# Substitutions in an antibody Fv against a bacterial nucleotidyl transferase domain

The target was a bacterial polymerase nucleotidyl transferase domain-containing protein: MTTSHDIRTLIQIIVNKLVAEYAPKQVILFGSYAYGAPGPDSDIDLLIIKETPERFIDRWMAVKRILTGTHPSVPLEAIVLTPDEIEKRLAVGDQFIKEIFNKGEVLYAA

The starting Fv was: VH: QVQLVQSGAEVKKPGASVKVSCKAFGYTFTGYPMHWVRQAPGQGLEWVGWINPYDGATNYAQKFQGRVTMTRDTSISTAYMELSRLRSDDTAVYYCARRDTTSKGIAIWGQGTMVTVSS VL: DIQMTQSPSSVSASVGDRVTIACRASESVILQLNWYQQRPGKAPQLLIYAADNLASGVPSRFSGSGSGTDFTLTINSLQPEDFATYYCQQQFSLPLTFGGGTKLEIK

Co-folded model of the target and the binder:
Amino acid sequence: MTTSHDIRTLIQIIVNKLVAEYAPKQVILFGSYAYGAPGPDSDIDLLIIKETPERFIDRWMAVKRILTGTHPSVPLEAIVLTPDEIEKRLAVGDQFIKEIFNKGEVLYAA
Amino acid sequence: QVQLVQSGAEVKKPGASVKVSCKAFGYTFTGYPMHWVRQAPGQGLEWVGWINPYDGATNYAQKFQGRVTMTRDTSISTAYMELSRLRSDDTAVYYCARRDTTSKGIAIWGQGTMVTVSS
Amino acid sequence: DIQMTQSPSSVSASVGDRVTIACRASESVILQLNWYQQRPGKAPQLLIYAADNLASGVPSRFSGSGSGTDFTLTINSLQPEDFATYYCQQQFSLPLTFGGGTKLEIK
């Protein structure tokens, strides 16, 4: 049984490893753990903001490799976007990105 | 209900140090970073740095690096900011502050601590 | 460091007027822009977060707009209690930085 304190500790471990090994600009928690009612199958959902020339899939693979073994019983979904990509999505009215900024919890800023 | 209560005003001479305390009430102290922001008389707001009370990790504005130390005592839910080698332009009100639970803005502020540095 | 430039530095207006305050960041802060109201002798109070979201308890006559580098705070139908200094603040990059403030004086 994962309690609120247990999940918070796990999220802190994940953020610390991302900071140490990926050096993101910001990490924002969204979804049910940030503003919903999480259940047993809920994902930890992260927006990772990083200035990088890497292709989208390569960013995702790097994050998956870094976080291997940190969350064995809890699903984790991560999206890595550059500041420019975020601005472009917001310019065309992307409500998913807008909601993350309106309701998300900033876990780290550099 | 959520409240930050700071220590009282201080008068110091140049070259001295000051340590301001900020006691947290009504929330899980270790769950939120504590910011320190200062304001010189008649001037704007200036971010000094922040501390994560969970593990004690800090980040200071470059201007204060080497002179500021932020600490906390989790057993009494209290954050501290110590500024050393004071000079007259450190005269300011020093605020501790915390972000809102649902927004990214700094919404919960202590009452402020006036630190006066005079020769 | 991201520099925040506010204009005007002061404005004088009458009750009922519409007032607009501008804030410009030296580089993009996306939507990570907050607005604060500070009355004399008091701590700042959060008005707007994430560019255009009203903080809890803030009257609807306040609104924010913008993204990237250019942001605006608007006060519609100015009230006597709106006499204060207003600050923008970016929360995208450390160090967190504030604009220089706009003092609003009501005639």
């Amino acid at each position: 049984m994962t309690t609120s304190h247990d999940i918070r500790t796990l999220i802190q471990i994940i953020v610390n490893k991302l900071v140490a090994e990926y050096a993101p600009k910001q990490v924002i928690l969204f979804g049910s753990y940030a503003y919903g009612a999480p259940g047993p199958d809920s994902d930890i959902d992260l927006l990772i903001i990083k200035e990088t020339p890497e292709r989208f899939i390569d960013r995702w693979m790097a994050v998956k490799r870094i976080l291997t073994g940190t969350h064995p019983s809890v699903p984790l979904e991560a999206i890595v976007l550059t500041p420019d990509e975020i601005e472009k999505r917001l310019a065309v009215g992307d409500q998913f990105i807008k909601e993350i900024f309106n309701k998300g919890e900033v876990l780290y800023a550099a | 209900q959520v409240q930050l209560v700071q220590s009282g005003a201080e008068v110091k001479k140049p070259g001295a140090s000051v340590k301001v305390s900020c006691k947290a009430f009504g929330y899980t102290f270790t769950g939120y970073p504590m910011h320190w922001v200062r304001q010189a008389p008649g001037q704007g707001l200036e971010w000094v740095g922040w501390i994560n009370p969970y593990d004690g990790a800090t980040n200071y504005a470059q201007k204060f690096q080497g002179r500021v130390t932020m600490t906390r005592d989790t057993s009494i839910s209290t954050a501290y900011m110590e500024l050393s080698r004071l000079r007259s332009d450190d005269t300011a009100v020093y605020y501790c502050a915390r972000r809102d639970t649902t927004s990214k803005g700094i919404a919960i502020w202590g009452q402020g601590t006036m630190v006066t540095v005079s020769s | 460091d991201i520099q925040m430039t506010q204009s005007p530095s002061s404005v004088s207006a009458s009750v009922g007027d519409r007032v607009t305050i501008a804030c410009r960041a030296s580089e993009s802060v996306i939507l990570q822009l907050n607005w604060y109201q500070q009355r004399p002798g008091k701590a700042p109070q959060l008005l707007i977060y994430a560019a255009d979201n009203l903080a809890s308890g803030v009257p609807s006559r306040f609104s924010g707009s913008g993204s990237g580098t250019d942001f605006t705070l608007t006060i519609n139908s100015l009230q006597p209690e709106d006499f204060a200094t207003y600050y923008c603040q970016q929360q995208f990059s450390l160090p967190l930085t504030f604009g220089g403030g706009t003092k609003l004086e009501i005639k």

All structures and binding outcomes here came from computation, and none was measured. Numbering is sequential along each chain. Antibody residues are marked heavy or light, and unmarked residues are the target's.

The site spanned a helical patch, including Pro83, Ile86, Glu87, Lys98, Phe101 and Asn102, the strand residues Lys25, Gln26 and Ile49, and the terminal Ala109 and Ala110. The light chain made most of the starting contacts. Each mutant was built from and compared with the incumbent, the best design so far.

## Light Phe92Tyr

Light Phe92, in CDR-L3, lay against Lys25, Ile49 and Pro83, and its backbone hydrogen-bonded to Gln26. When tyrosine was introduced, predicted binding held steady. The new ring touched Lys25 and Gln26 but left Ile49 and Pro83, perhaps an even trade, and the backbone bond survived. The start remained the incumbent.

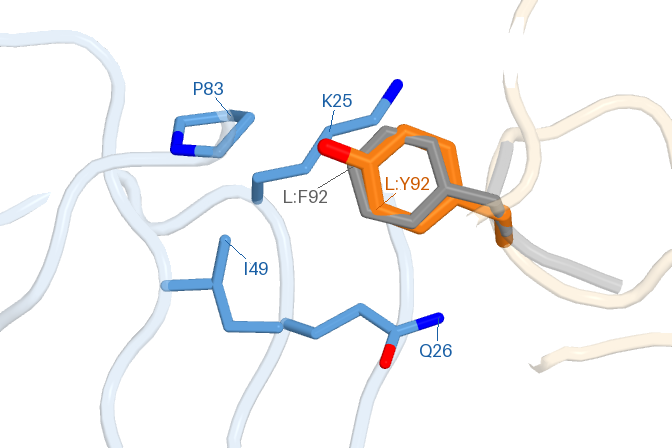
Light Phe92Tyr, old side chain gray and new orange, with target Lys25, Gln26, Ile49 and Pro83 in blue. Only one of the repeated predictions is pictured each time, with dashes for its possible hydrogen bonds; only those that persist from model to model count as bonds in the text.

## Light Ile30Asn

Light Ile30, in CDR-L1, nestled against Pro83, Ile86 and Phe101. According to the model, asparagine likely diminished binding greatly. No reliable pose emerged, but a polar amide plausibly suited this hydrophobic patch poorly.

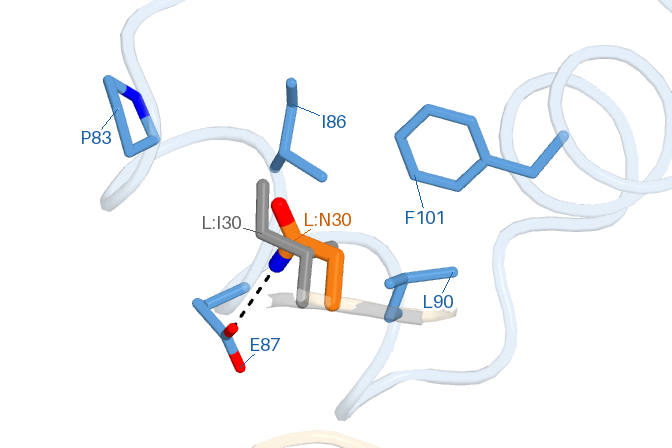
Light Ile30Asn with target Pro83, Ile86 and Phe101.

## Light Ser28Asn/Leu94Tyr

Light Ser28, in CDR-L1, hydrogen-bonded to Glu87. Light Leu94, in CDR-L3, touched Ala109 and Ala110 and shared a backbone hydrogen bond with the latter. With both substitutions in place, predicted binding rose, and this mutant became the incumbent.

The asparagine bonded to the Pro83 backbone, while the tyrosine kept the leucine's contacts. Framework residues light Ser67 and light Gly68 gained bonds to Glu87, and light Ser93 lost its bond to Lys25. The rearranged network may have helped, though this mutant alone could not apportion credit.

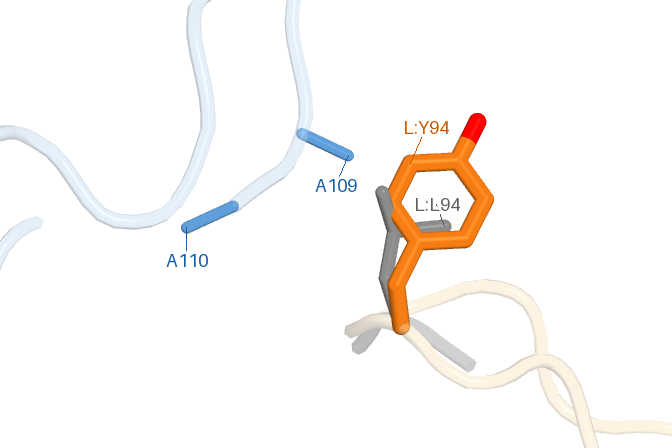
Light Leu94Tyr with target Ala109 and Ala110.

## Light Tyr94Asp

Light Tyr94 covered both terminal alanines. The computed outcome of aspartate there was a large loss. It held on to Ala110 but released Ala109, and bonds to Pro83 and Glu87 vanished while the heavy chain gained some packing. A short, charged side chain probably made a poor cover for these nonpolar residues.

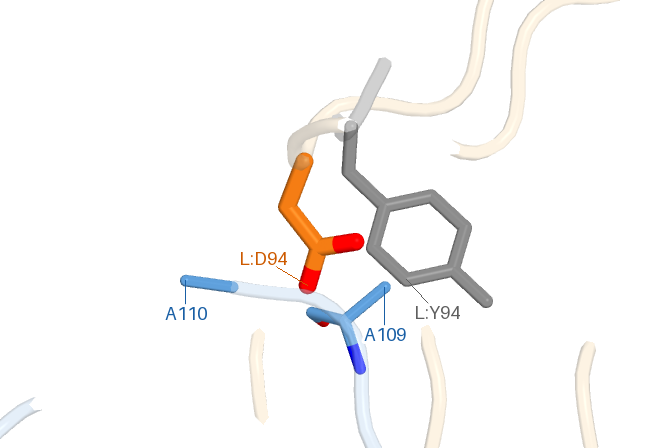
Light Tyr94Asp with target Ala109 and Ala110.

## Light Asn28Met/Asn53Leu

Light Asn28 bonded to the Pro83 backbone, and light Asn53, in CDR-L2, touched and hydrogen-bonded to Asn102. When the pair of substitutions was applied, binding was expected to weaken sharply. The complex could not be placed with confidence. Losing two hydrogen-bonding amides may explain this, but neither could be blamed alone.

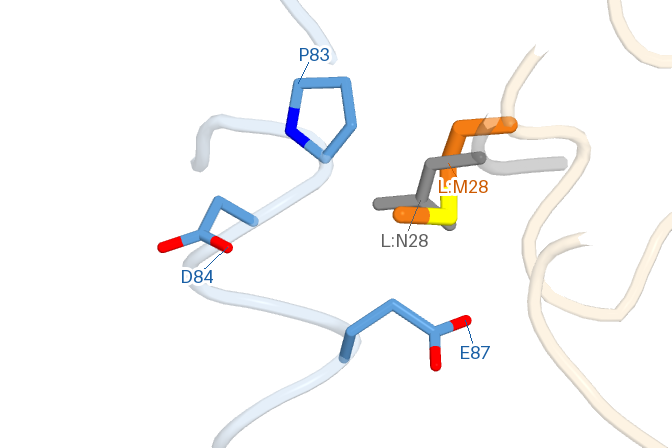
Light Asn28Met with target Pro83, Asp84 and Glu87.

## Light Gln32Leu

Light Gln32, in CDR-L1, hydrogen-bonded to Gln26 and rested against it and Phe101. The verdict on leucine was much worse predicted binding, with no dependable pose. Its side chain cannot hydrogen-bond, which suggests that packing alone was insufficient here.

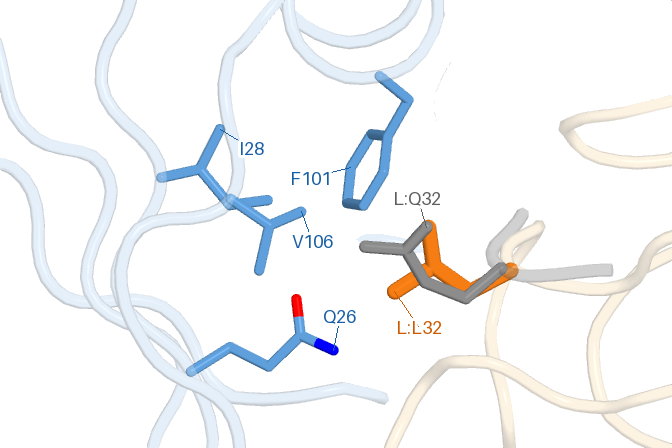
Light Gln32Leu with target Gln26 and Phe101.

## Light Ile30Lys

In the incumbent, light Ile30 touched Pro83, Ile86, Glu87 and Phe101. When lysine was introduced, modelled binding declined steeply and the pose became uncertain. Burying a charge probably cost more than nearby Glu87 could repay.

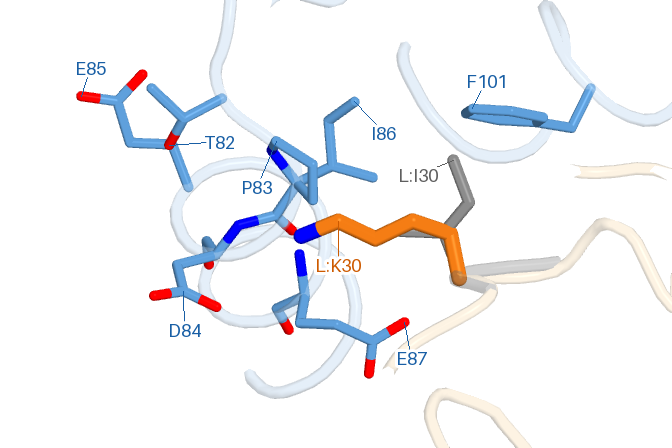
Light Ile30Lys, overlaid on the earlier pose, with target Pro83, Ile86, Glu87 and Phe101.

## Light Asn28Ser/Ile30Leu

Light Asn28 held the Pro83 backbone, while light Ile30 occupied the neighbouring hydrophobic patch. The model indicated that serine and leucine together likely diminished binding. The serine bonded to Glu87, the framework bonds to that residue disappeared, and the leucine missed Pro83. Either substitution could have been responsible.

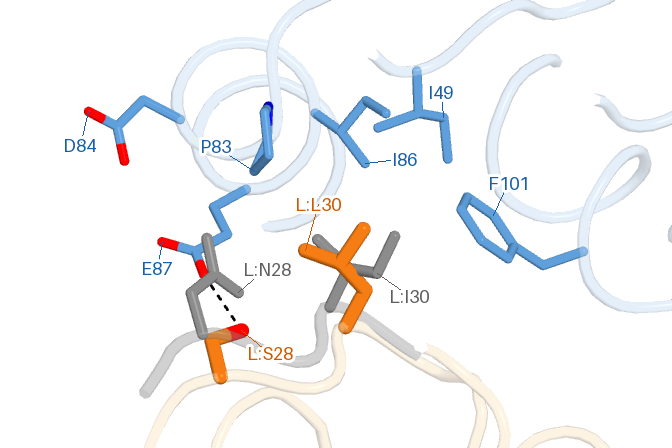
Light Asn28Ser/Ile30Leu with target Pro83, Ile86, Glu87 and Phe101.

## Light Asp52Leu/Phe92Leu

Light Asp52, in CDR-L2, formed a salt bridge with Lys98, and light Phe92 contacted Lys25, Gln26, Ile49 and Pro83. With leucine at both positions, predicted binding fell. Light Leu52 found no stable partner, light Leu92 kept only Lys25 and the backbone bond to Gln26, and light Asn53 lost its bond to Asn102. Lost charge pairing and reduced packing were both plausible causes.

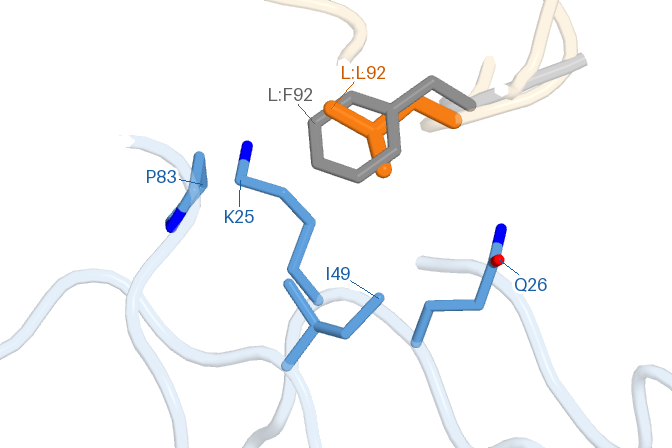
Light Phe92Leu with target Lys25, Gln26, Ile49 and Pro83.

## Light Asn28Ser

Light Asn28, the partner of the Pro83 backbone, was returned to serine on its own. The predicted outcome was a loss. Serine again bonded to Glu87 while light Ser67 and light Gly68 let go of it. Asparagine therefore seemed useful in itself, perhaps by holding Pro83 and leaving Glu87 to the framework.

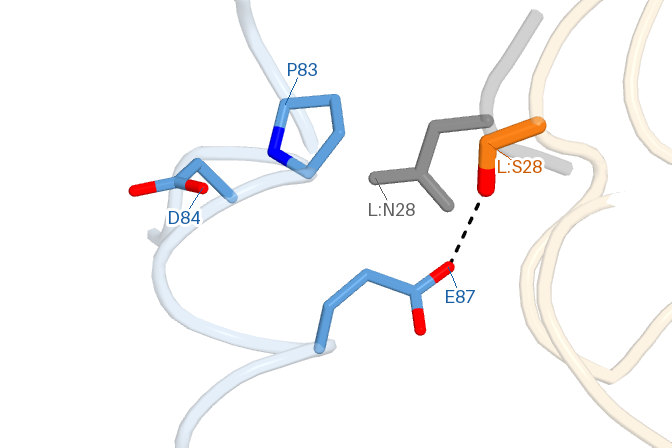
Light Asn28Ser with target Pro83, Asp84 and Glu87.

## Light Asn53Gln

Light Asn53 met Asn102 through both packing and a hydrogen bond. When glutamine was substituted, binding was expected to strengthen, making this the new incumbent. The longer amide kept the packing but dropped the bond, so the contacts did not explain the gain.

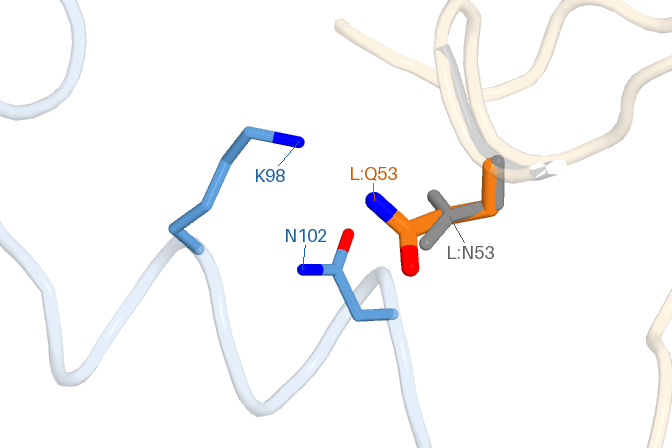
Light Asn53Gln with target Lys98 and Asn102.

## Light Tyr49Asp/Tyr94Met

Light Tyr49, in the framework, only grazed Asn102, and light Tyr94 lay over the terminal alanines. The mutant carrying aspartate and methionine came out as a worse predicted binder. Methionine preserved the contacts at its position, aspartate made no lasting contact, and light Leu31 parted from Lys98. Light Tyr49 may have supported its neighbours, but the two effects were not separated.

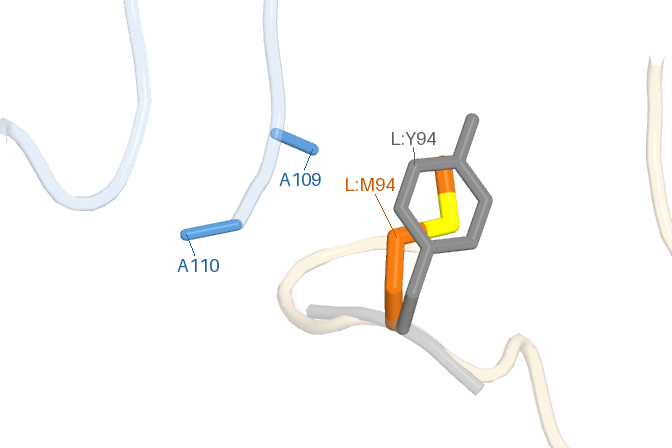
Light Tyr94Met with target Ala109 and Ala110.

## Light Phe92Asp

Light Phe92 sat among Lys25, Gln26, Ile49 and Pro83. When aspartate was introduced, computed binding declined severely, leaving no trustworthy pose. Despite the nearby lysine, this surface apparently preferred a broad ring to a small acid, consistent with its tolerance of tyrosine.

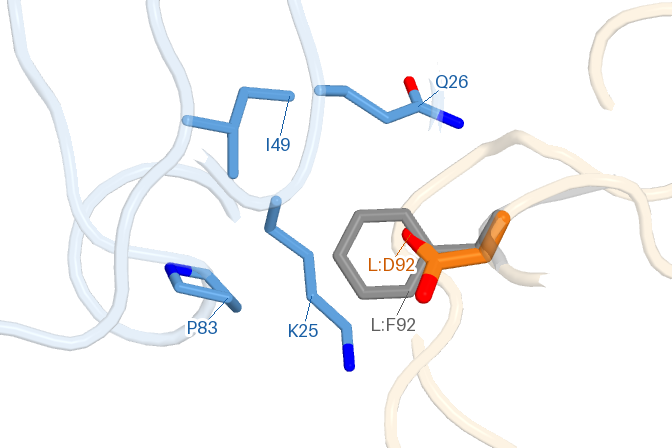
Light Phe92Asp, overlaid on the earlier pose, with target Lys25, Gln26, Ile49 and Pro83.

## Heavy Lys104Asp

Heavy Lys104, in CDR-H3, hydrogen-bonded to the Asn102 backbone. By the model's account, aspartate likely diminished binding greatly. It touched Val106 and bonded to that backbone instead, while light Leu31 lost Lys98. Reversing the charge near Glu105 may have introduced repulsion.

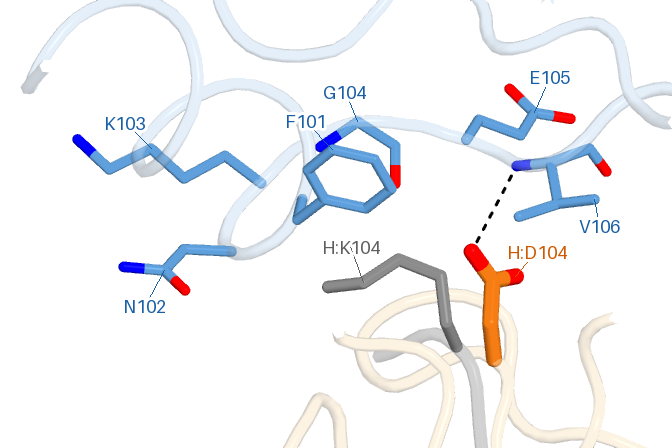
Heavy Lys104Asp with target Asn102, Glu105 and Val106.

## Light Ile30Arg

Light Ile30 still lay against Pro83, Ile86, Glu87 and Phe101. With arginine in place, predicted binding fell a long way, and no convincing pose was found. As with lysine, a long, charged side chain seemed ill suited to this mostly nonpolar spot.

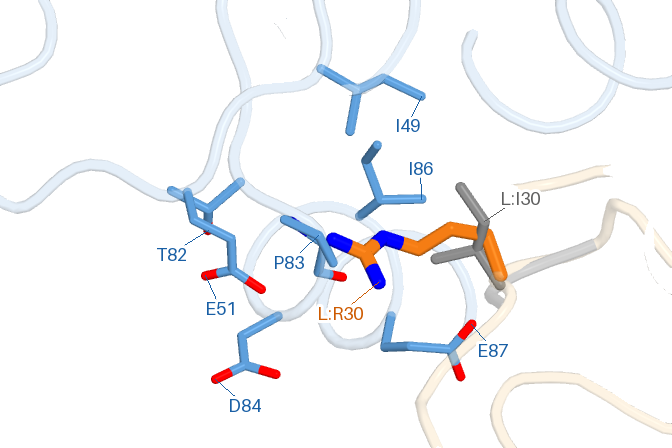
Light Ile30Arg, overlaid on the earlier pose, with target Pro83, Ile86 and Glu87.

## Light Ile30Leu

On the same patch, light Ile30 was exchanged for its isomer leucine. The modelled outcome was a loss. Leucine kept every partner and added Ile49, but light Asn28 lost its bond to Pro83 and light Phe92 lost its packing there. The different branching probably disturbed these neighbours, so shape appeared to matter alongside hydrophobicity.

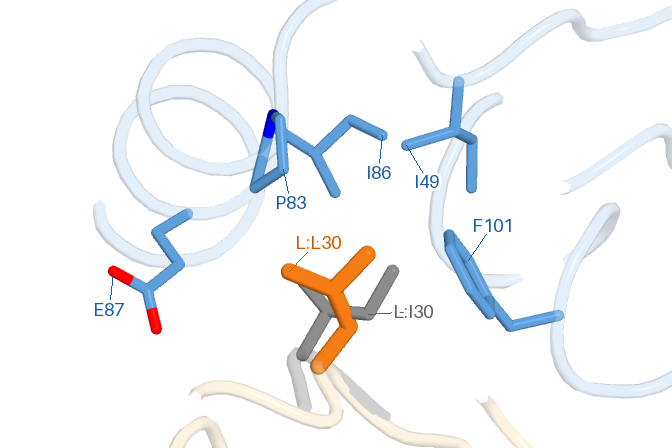
Light Ile30Leu with target Ile49, Pro83, Ile86 and Phe101.

## Light Asn28Leu/Tyr94Val

Light Asn28 bonded to the Pro83 backbone, and light Tyr94 covered Ala109 and Ala110. When leucine and valine replaced them, binding was expected to weaken. Valine retained the alanine contacts, whereas leucine leaned on Glu87, which lost its framework bonds. That resembled the effect of serine at this position, although the smaller valine may also have contributed.

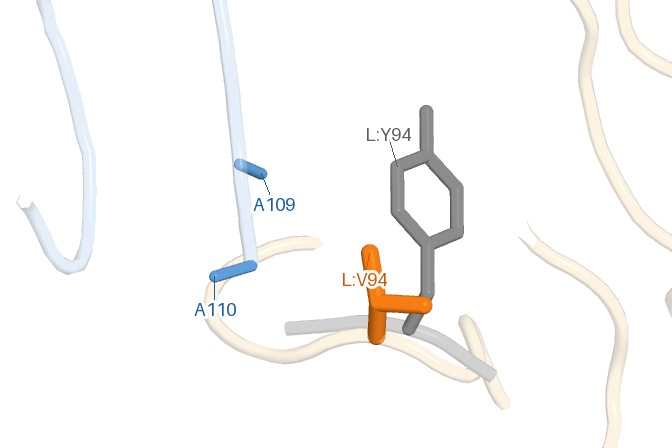
Light Tyr94Val with target Ala109 and Ala110.

## Light Ser93Val

Light Ser93, in CDR-L3, only brushed Lys25 and Ala110. The valine mutant was predicted to bind better and became the incumbent. Valine settled against Lys25, probably using the hydrocarbon part of the lysine, and light Asn28 gained a hydrogen bond to Asp84.

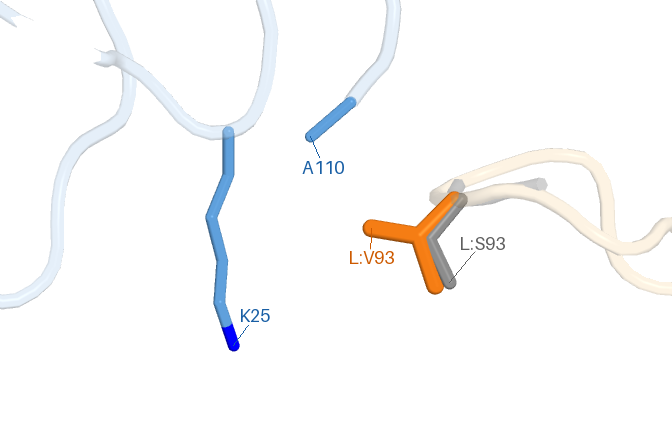
Light Ser93Val with target Lys25 and Ala110.

## Light Ser28Asn/Asn53Gln/Ser93Val/Leu94Tyr

The best design overall carried these four substitutions: VH: QVQLVQSGAEVKKPGASVKVSCKAFGYTFTGYPMHWVRQAPGQGLEWVGWINPYDGATNYAQKFQGRVTMTRDTSISTAYMELSRLRSDDTAVYYCARRDTTSKGIAIWGQGTMVTVSS VL: DIQMTQSPSSVSASVGDRVTIACRASENVILQLNWYQQRPGKAPQLLIYAADQLASGVPSRFSGSGSGTDFTLTINSLQPEDFATYYCQQQFVYPLTFGGGTKLEIK

It was predicted to bind far better than the start, and its interface was modelled with confidence.

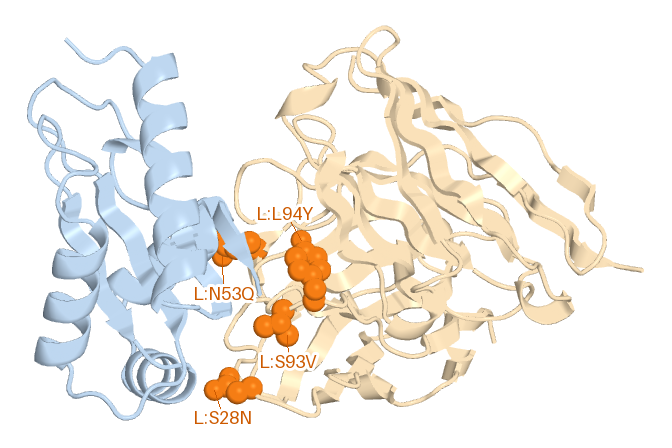
The whole final complex, target pale blue and antibody pale orange, with side chains that differ from the start as orange spheres.

## What this target wants from a binder

The predictions favored an interface carried by the light chain. Its nonpolar core called for isoleucine at light 30, against Pro83, Ile86 and Phe101, and an aromatic ring at light 92, beside Lys25 and Gln26. Valine at light 93 suited Lys25, and tyrosine at light 94 covered the terminal alanines, though its advantage over leucine was never isolated.

Around that core, the predictions favored amides: asparagine at light 28 for Pro83 and Asp84, glutamine at light 32 for Gln26, and glutamine at light 53 for Asn102. The salt bridge from light Asp52 to Lys98 also seemed worth keeping, although it was only removed in a double mutant.

The single substitutions most strongly disfavored were polar or charged residues at light 30, leucine at light 32, and aspartate at light 92, light 94 or heavy 104.